Interviewer: The target is the PID domain of human low density lipoprotein receptor adapter protein 1: LLEGMLFSLKYLGMTLVEQPKGEELSAAAIKRIVATAKASGKKLQKVTLKVSPRGIILTDNLTNQLIENVSIYRISYCTADKMHDKVFAYIAQSQHNQSLECHAFLCTKRKMAQAVTLTVAQAFKVAFEFWQVSKEEKEKRDKASQEGGDVLGAR

The starting minibinder is: SGLTFEEKYQIAKRQVLGFLRAARARLKARGFSDGEIERMRKEMLEYLRDWVAESGDPLVAAANIETLINEDAQ

Folding the sequences together gives this model.
Amino acid sequence: LLEGMLFSLKYLGMTLVEQPKGEELSAAAIKRIVATAKASGKKLQKVTLKVSPRGIILTDNLTNQLIENVSIYRISYCTADKMHDKVFAYIAQSQHNQSLECHAFLCTKRKMAQAVTLTVAQAFKVAFEFWQVSKEEKEKRDKASQEGGDVLGAR
Amino acid sequence: SGLTFEEKYQIAKRQVLGFLRAARARLKARGFSDGEIERMRKEMLEYLRDWVAESGDPLVAAANIETLINEDAQ
Repeated sequence: LLEGMLFSLKYLGMTLVEQPKGEELSAAAIKRIVATAKASGKKLQKVTLKVSPRGIILTDNLTNQLIENVSIYRISYCTADKMHDKVFAYIAQSQHNQSLECHAFLCTKRKMAQAVTLTVAQAFKVAFEFWQVSKEEKEKRDKASQEGGDVLGAR
Repeated sequence: SGLTFEEKYQIAKRQVLGFLRAARARLKARGFSDGEIERMRKEMLEYLRDWVAESGDPLVAAANIETLINEDAQ
């Protein structure tokens, strides 16, 4: 996970949502995205998701070009949909404004949608753990600086 | 248009405190002391502050903090 895990998926689309998380909210968003994708009749873009504690990196499978680097701090929710059980989705704040976007992806299998969801959930936990360690190290430096200053001043 | 950053931040702080209040009985049943819950409260408010410093939305941060609290209360 630290180096990132790769998943080959197809991009279904995006729709705006009004809240950062929720099972009903995401299910409704996924329903809209799937309906729009079916109505378009367009071939779905093949993408690679790299999931790590830093977030999600999307790459186009055909060109290998970066599509987007989605920071973990923008992502508020992820899910494997119950109705469309090969669909993985996440909710993230737009990079450009204050809106919330639900992005959905078609996986080859239900188990892959579940695996991506679990991997993103683990990435959140590891990111929080990194923050805890970083905070502890900062506290040690601040305490050592304060104690060192006191010792130097006394001496 | 929408809420200001400061308004969102104040809402997020209230949400984090509310999540902990709602989870208190479950956390106590899991063996957390009052002192441990108070330390968790401080930690979550600090995480909210640092999340926002990473250019994050306060309400996105609060949603993630809710998940962290509920996992500990399981």

Designer: All structures and binding outcomes here are computed, not measured.

Interviewer: What does the binder substitution S55→T do?

Designer: It is strongly disfavored by the calculation. S55, in helix 2, has no steady target contact, and with threonine the binder cannot be placed reliably, so contacts offer no explanation. The start remains the running best.

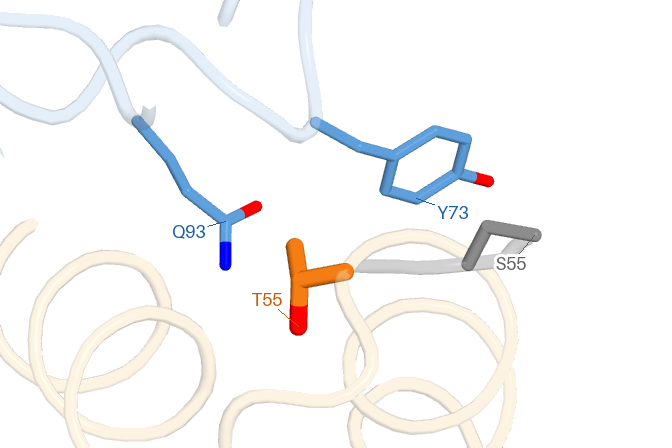
S55→T near target Y73 and Q93, with the old side chain gray, the new one orange and target residues blue. These views use one predicted model apiece and draw its polar contacts as dashes; some don't hold up in repeat predictions, and the text doesn't count them.

Interviewer: What about W51→V, E66→N and D72→Y together?

Designer: They are predicted to strengthen binding greatly, giving a new running best. In helix 3, D72 had no steady partner, whereas tyrosine lies against target K125 and F128 and hydrogen-bonds to E129. Binder V51 still touches target Y73 but loses tryptophan's bond to its backbone, and N66 gives up a salt bridge to target K21. The added aromatic packing may outweigh those losses, though no substitution is tested alone.

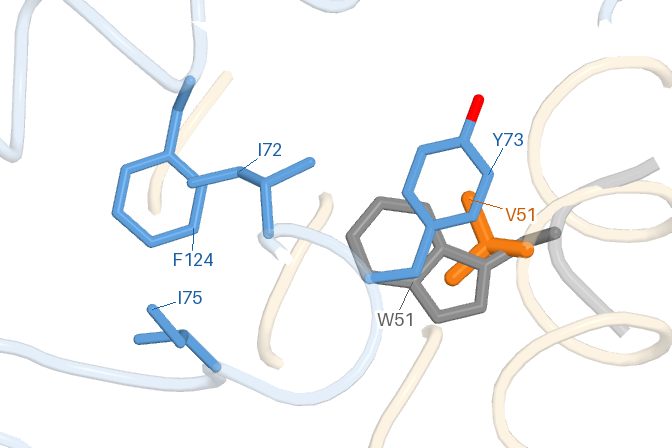
W51→V beside target I72, Y73, I75 and F124.

Interviewer: How does F19→Q fare on that background?

Designer: Predicted binding is about the same, so F19 stays. This helix 1 residue rests against target K21, which glutamine hardly reaches. Binder N66 picks up contact with that lysine, perhaps compensating.

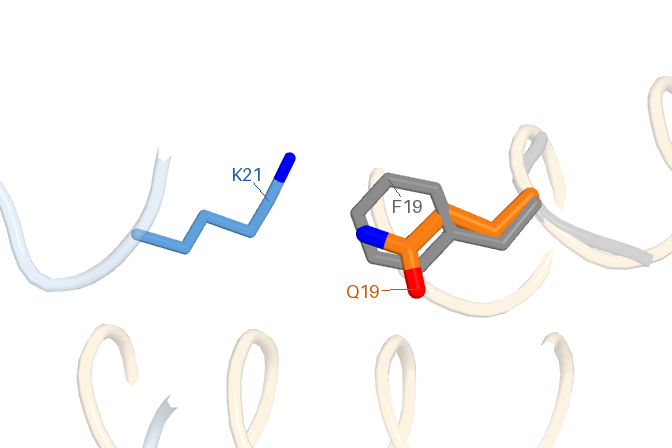
F19→Q near target K21.

Interviewer: And E43→A combined with S55→T?

Designer: The calculation favors the pair, and both carry forward. In helix 2, alanine keeps contact with target F128 but loses glutamate's contact with W131 and hydrogen bond to Q132. Binder S55 by now touches target Y73; threonine adds R74 and a backbone hydrogen bond with Q93. Since S55→T alone is disfavored in the starting design, its effect seems to depend on the surrounding sequence.

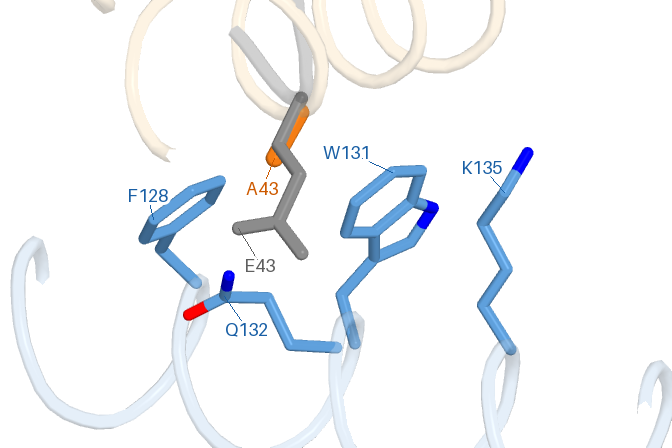
E43→A with target F128, W131, Q132 and K135.

Interviewer: What happens with L59→D?

Designer: It is predicted to strengthen binding slightly and joins the running best. Either side chain, in helix 3, only grazes target P20, so local contacts don't explain the gain. Elsewhere, binder F19, D50 and V60 gain packing against target K21, Y73 and Q93, respectively.

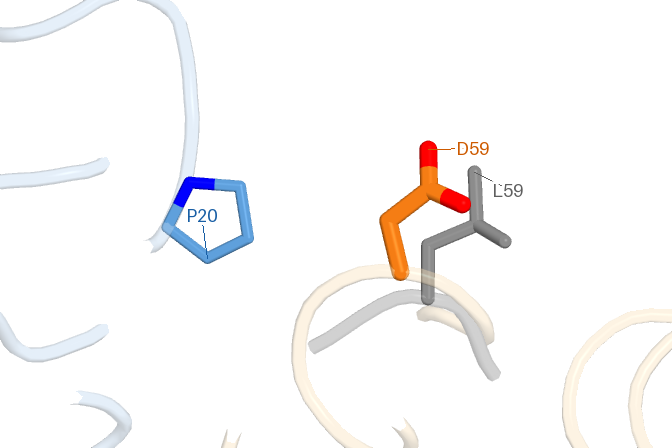
L59→D near target P20.

Interviewer: Does A43→W change anything?

Designer: The calculation is essentially indifferent, and alanine stays. Tryptophan reaches beyond target F128 and Q132 to W131, K135 and E136, but other contacts disappear, including binder E54's backbone hydrogen bond with target R74. Gains and losses may cancel.

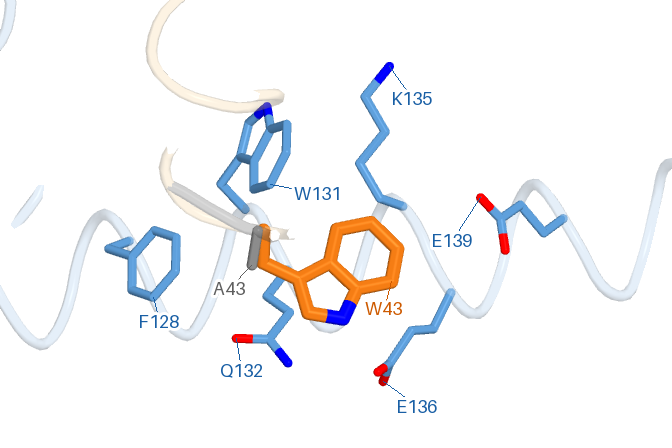
A43→W among target F128, W131, Q132, K135, E136 and E139.

Interviewer: What of D50→Y, further along helix 2?

Designer: It leaves predicted binding about level and is not kept. Aspartate touches target Y73 and hydrogen-bonds to W131, while tyrosine simply packs against W131. Binder E54 also loses its salt bridge to target R74, so the new packing may only replace what is lost.

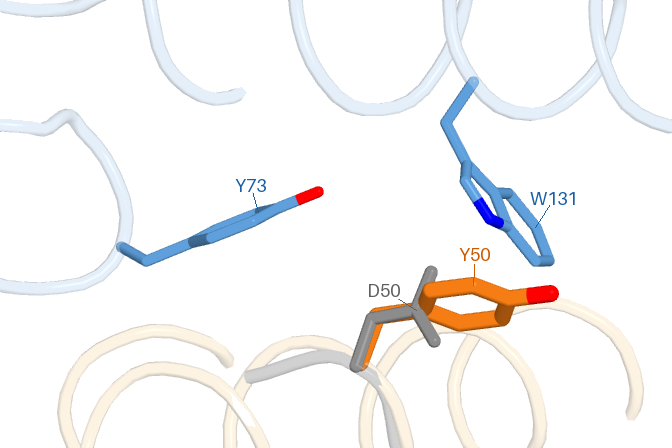
D50→Y with target Y73 and W131.

Interviewer: How about E71→A?

Designer: This variant is slightly favored by the calculation and becomes the running best. In helix 3, glutamate touches target A121, Q122 and K125; alanine retains A121 and K125. A small nonpolar group plausibly suits this patch because the glutamate sat there without a salt bridge to repay shielding its charge from water.

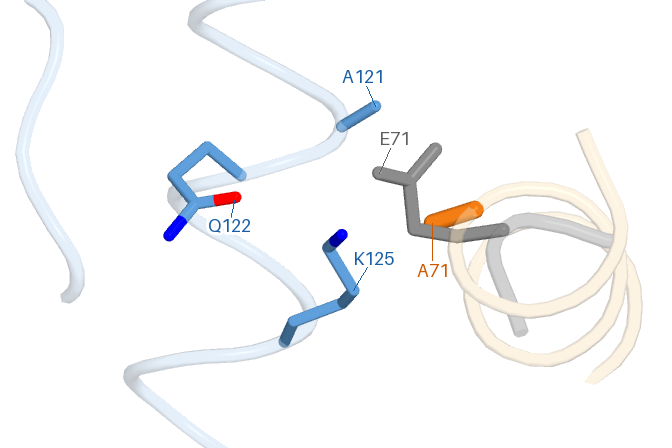
E71→A beside target A121, Q122 and K125.

Interviewer: What do A43→L, T55→L and N64→I do together?

Designer: They are predicted to weaken binding, and none is kept. Binder N64, in helix 3, hydrogen-bonds to the backbone of target I72, Y73 and I75. Isoleucine packs against target Y73, S76 and F124, but its side chain cannot make those bonds. Binder L55 loses the contact with target R74 and the bond with Q93, while L43 adds target W131 and K135. Lost hydrogen bonding is a likely cause, though no single substitution can be blamed.

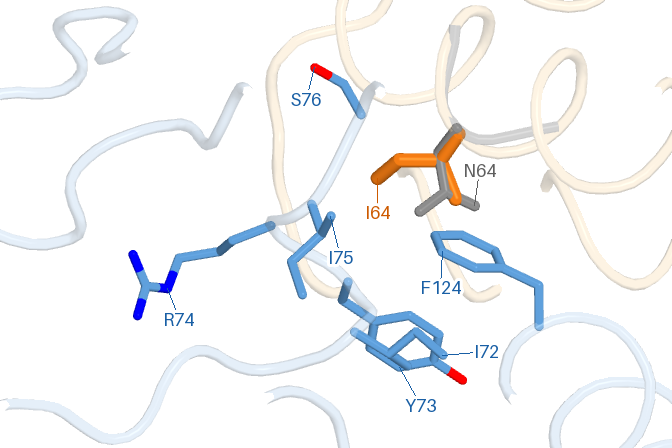
N64→I with target I72, Y73, R74, I75, S76 and F124.

Interviewer: And A43→S?

Designer: The prediction hardly moves, so alanine remains. Serine keeps the contact with target F128 and hydrogen-bonds to Q132, a bond that may be worth little more than one to water.

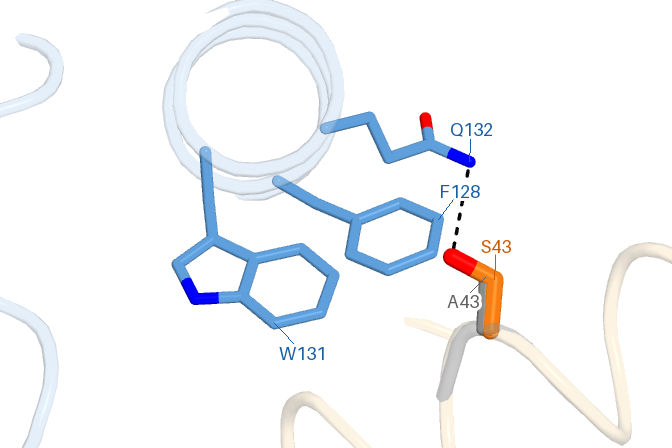
A43→S near target F128, W131 and Q132.

Interviewer: What comes of Y47→F with A63→N?

Designer: The pair is neither favored nor disfavored, and is left behind. In helix 2, phenylalanine touches target Y73, F128 and W131 just as tyrosine does, suggesting that the ring matters more than the hydroxyl. In helix 3, N63 keeps alanine's contacts with target P20 and K21 but loses S76.

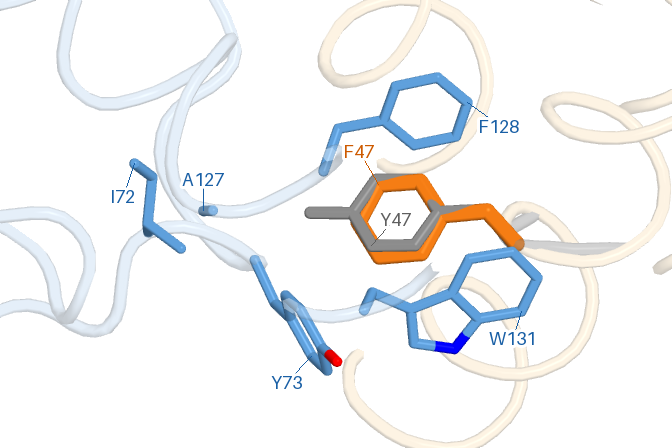
Y47→F among target I72, Y73, A127, F128 and W131.

Interviewer: How does T67→I compare?

Designer: Modelled binding is much the same, and threonine stays. Isoleucine exchanges a hydrogen bond from helix 3 to the backbone of target S76 for packing against I75, S76 and Y77, while retaining F124. That appears an even trade.

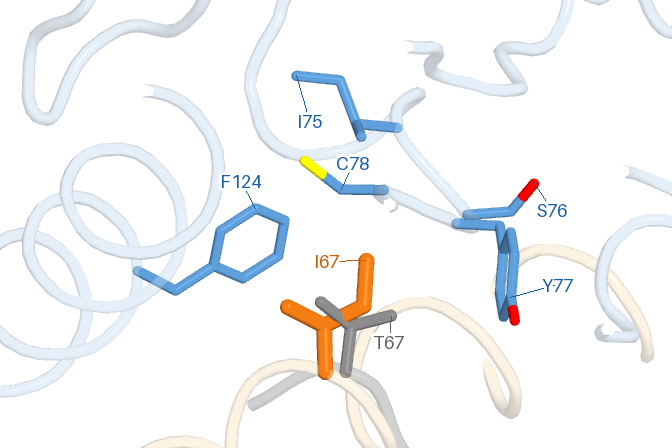
T67→I beside target I75, S76, Y77, C78 and F124.

Interviewer: And T67→V with L68→M?

Designer: Again the calculation shows no real preference, so the running best holds. Valine touches target S76 and F124 without threonine's hydrogen bond. Methionine keeps only target F128 from leucine's contacts with F124, K125 and F128. A new bond from binder Y72 to the backbone of target K125 may offset this.

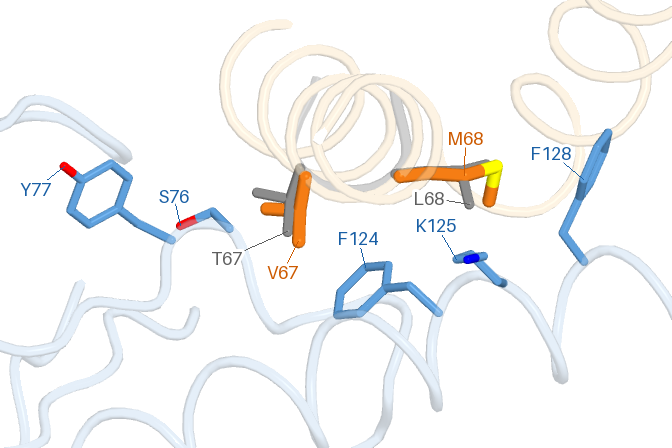
T67→V and L68→M with target S76, Y77, F124, K125 and F128.

Interviewer: What about F19→D, A25→D and D50→P?

Designer: Together they make little predicted difference and are not adopted. Binder D19 replaces packing against target K21 with a salt bridge, and position 25 has no lasting target contact either way. Binder P50 touches target Y73 and W131 but loses the hydrogen bond to W131. Proline usually strains a helix, yet no net penalty shows here.

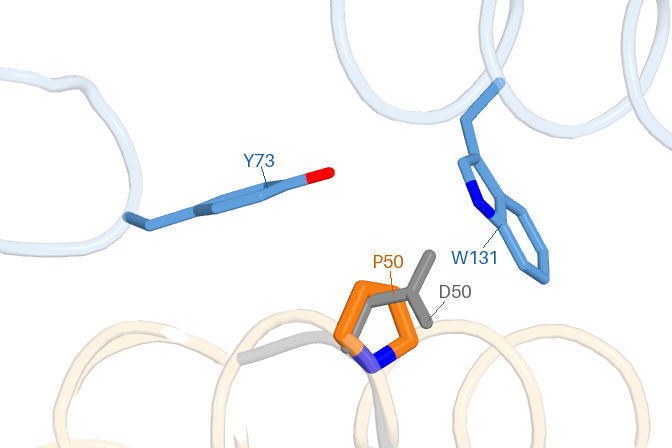
D50→P near target Y73 and W131.

Interviewer: What does E46→L do?

Designer: Expected binding stays about level, and glutamate is retained. Both side chains lie against target W131 from helix 2, suggesting that this contact needs no charge.

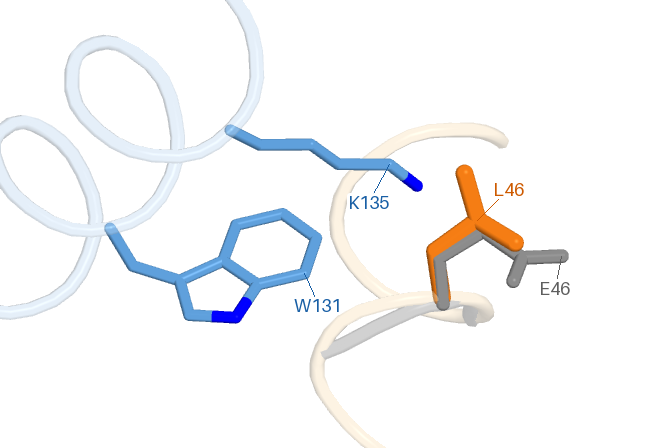
E46→L beside target W131 and K135.

Interviewer: And A25→D with I65→L?

Designer: This variant is computed to be roughly neutral and is not kept. Neither position, in helices 1 and 3 respectively, steadily touches the target before or after, which fits that outcome.

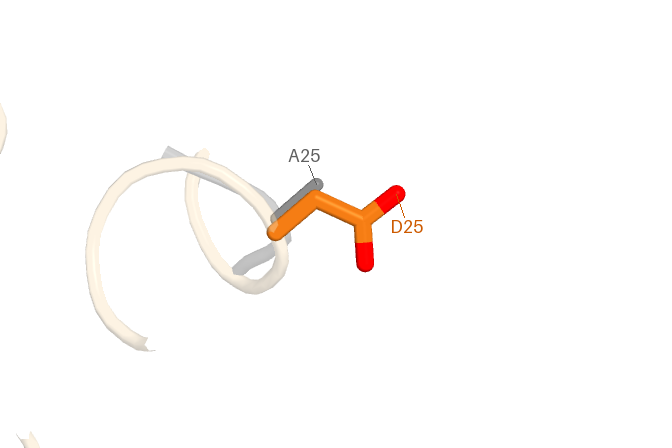
A25→D, with no target residue close enough to be drawn.

Interviewer: Which design is best overall?

Designer: The one carrying E43→A, W51→V, S55→T, L59→D, E66→N, E71→A and D72→Y. It is predicted to bind far more strongly than the start, with a confidently modelled interface: SGLTFEEKYQIAKRQVLGFLRAARARLKARGFSDGEIERMRKAMLEYLRDVVAETGDPDVAAANINTLINAYAQ

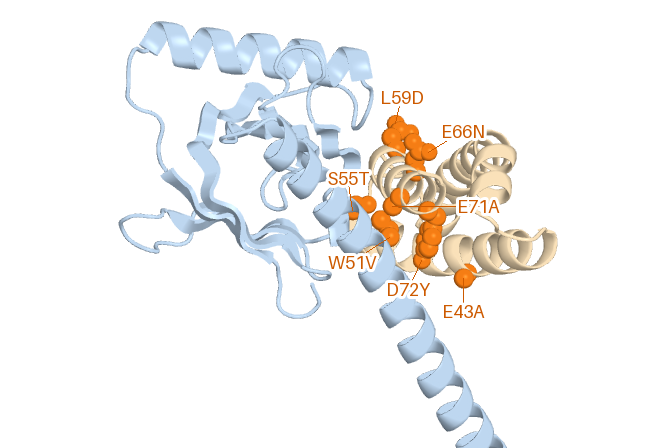
The final complex, with the target pale blue, the binder pale orange and side chains that differ from the start as orange spheres.

Interviewer: So what does this target want from a binder?

Designer: The predictions favor helices 2 and 3 covering the target's aromatic Y73, F124, F128 and W131. The binder does this with rings at 47 and 72 and nonpolar side chains at 44, 51 and 68. Polar links accompany that packing: binder N64 bonds to the target backbone, E54 pairs with target R74, and Y72 bonds to target E129.

Alanine is slightly favored over glutamate at binder position 71, as is aspartate over leucine at 59. Alanine suffices at 43, where extra bulk brings no predicted gain, and 19, 46, 50 and 67 tolerate different chemistries.

The predictions argue against replacing binder N64 and T55 with purely hydrophobic side chains, although that evidence comes from a combined variant. Position 55 needs particular care, since threonine belongs to the best design yet is strongly disfavored alone in the starting one.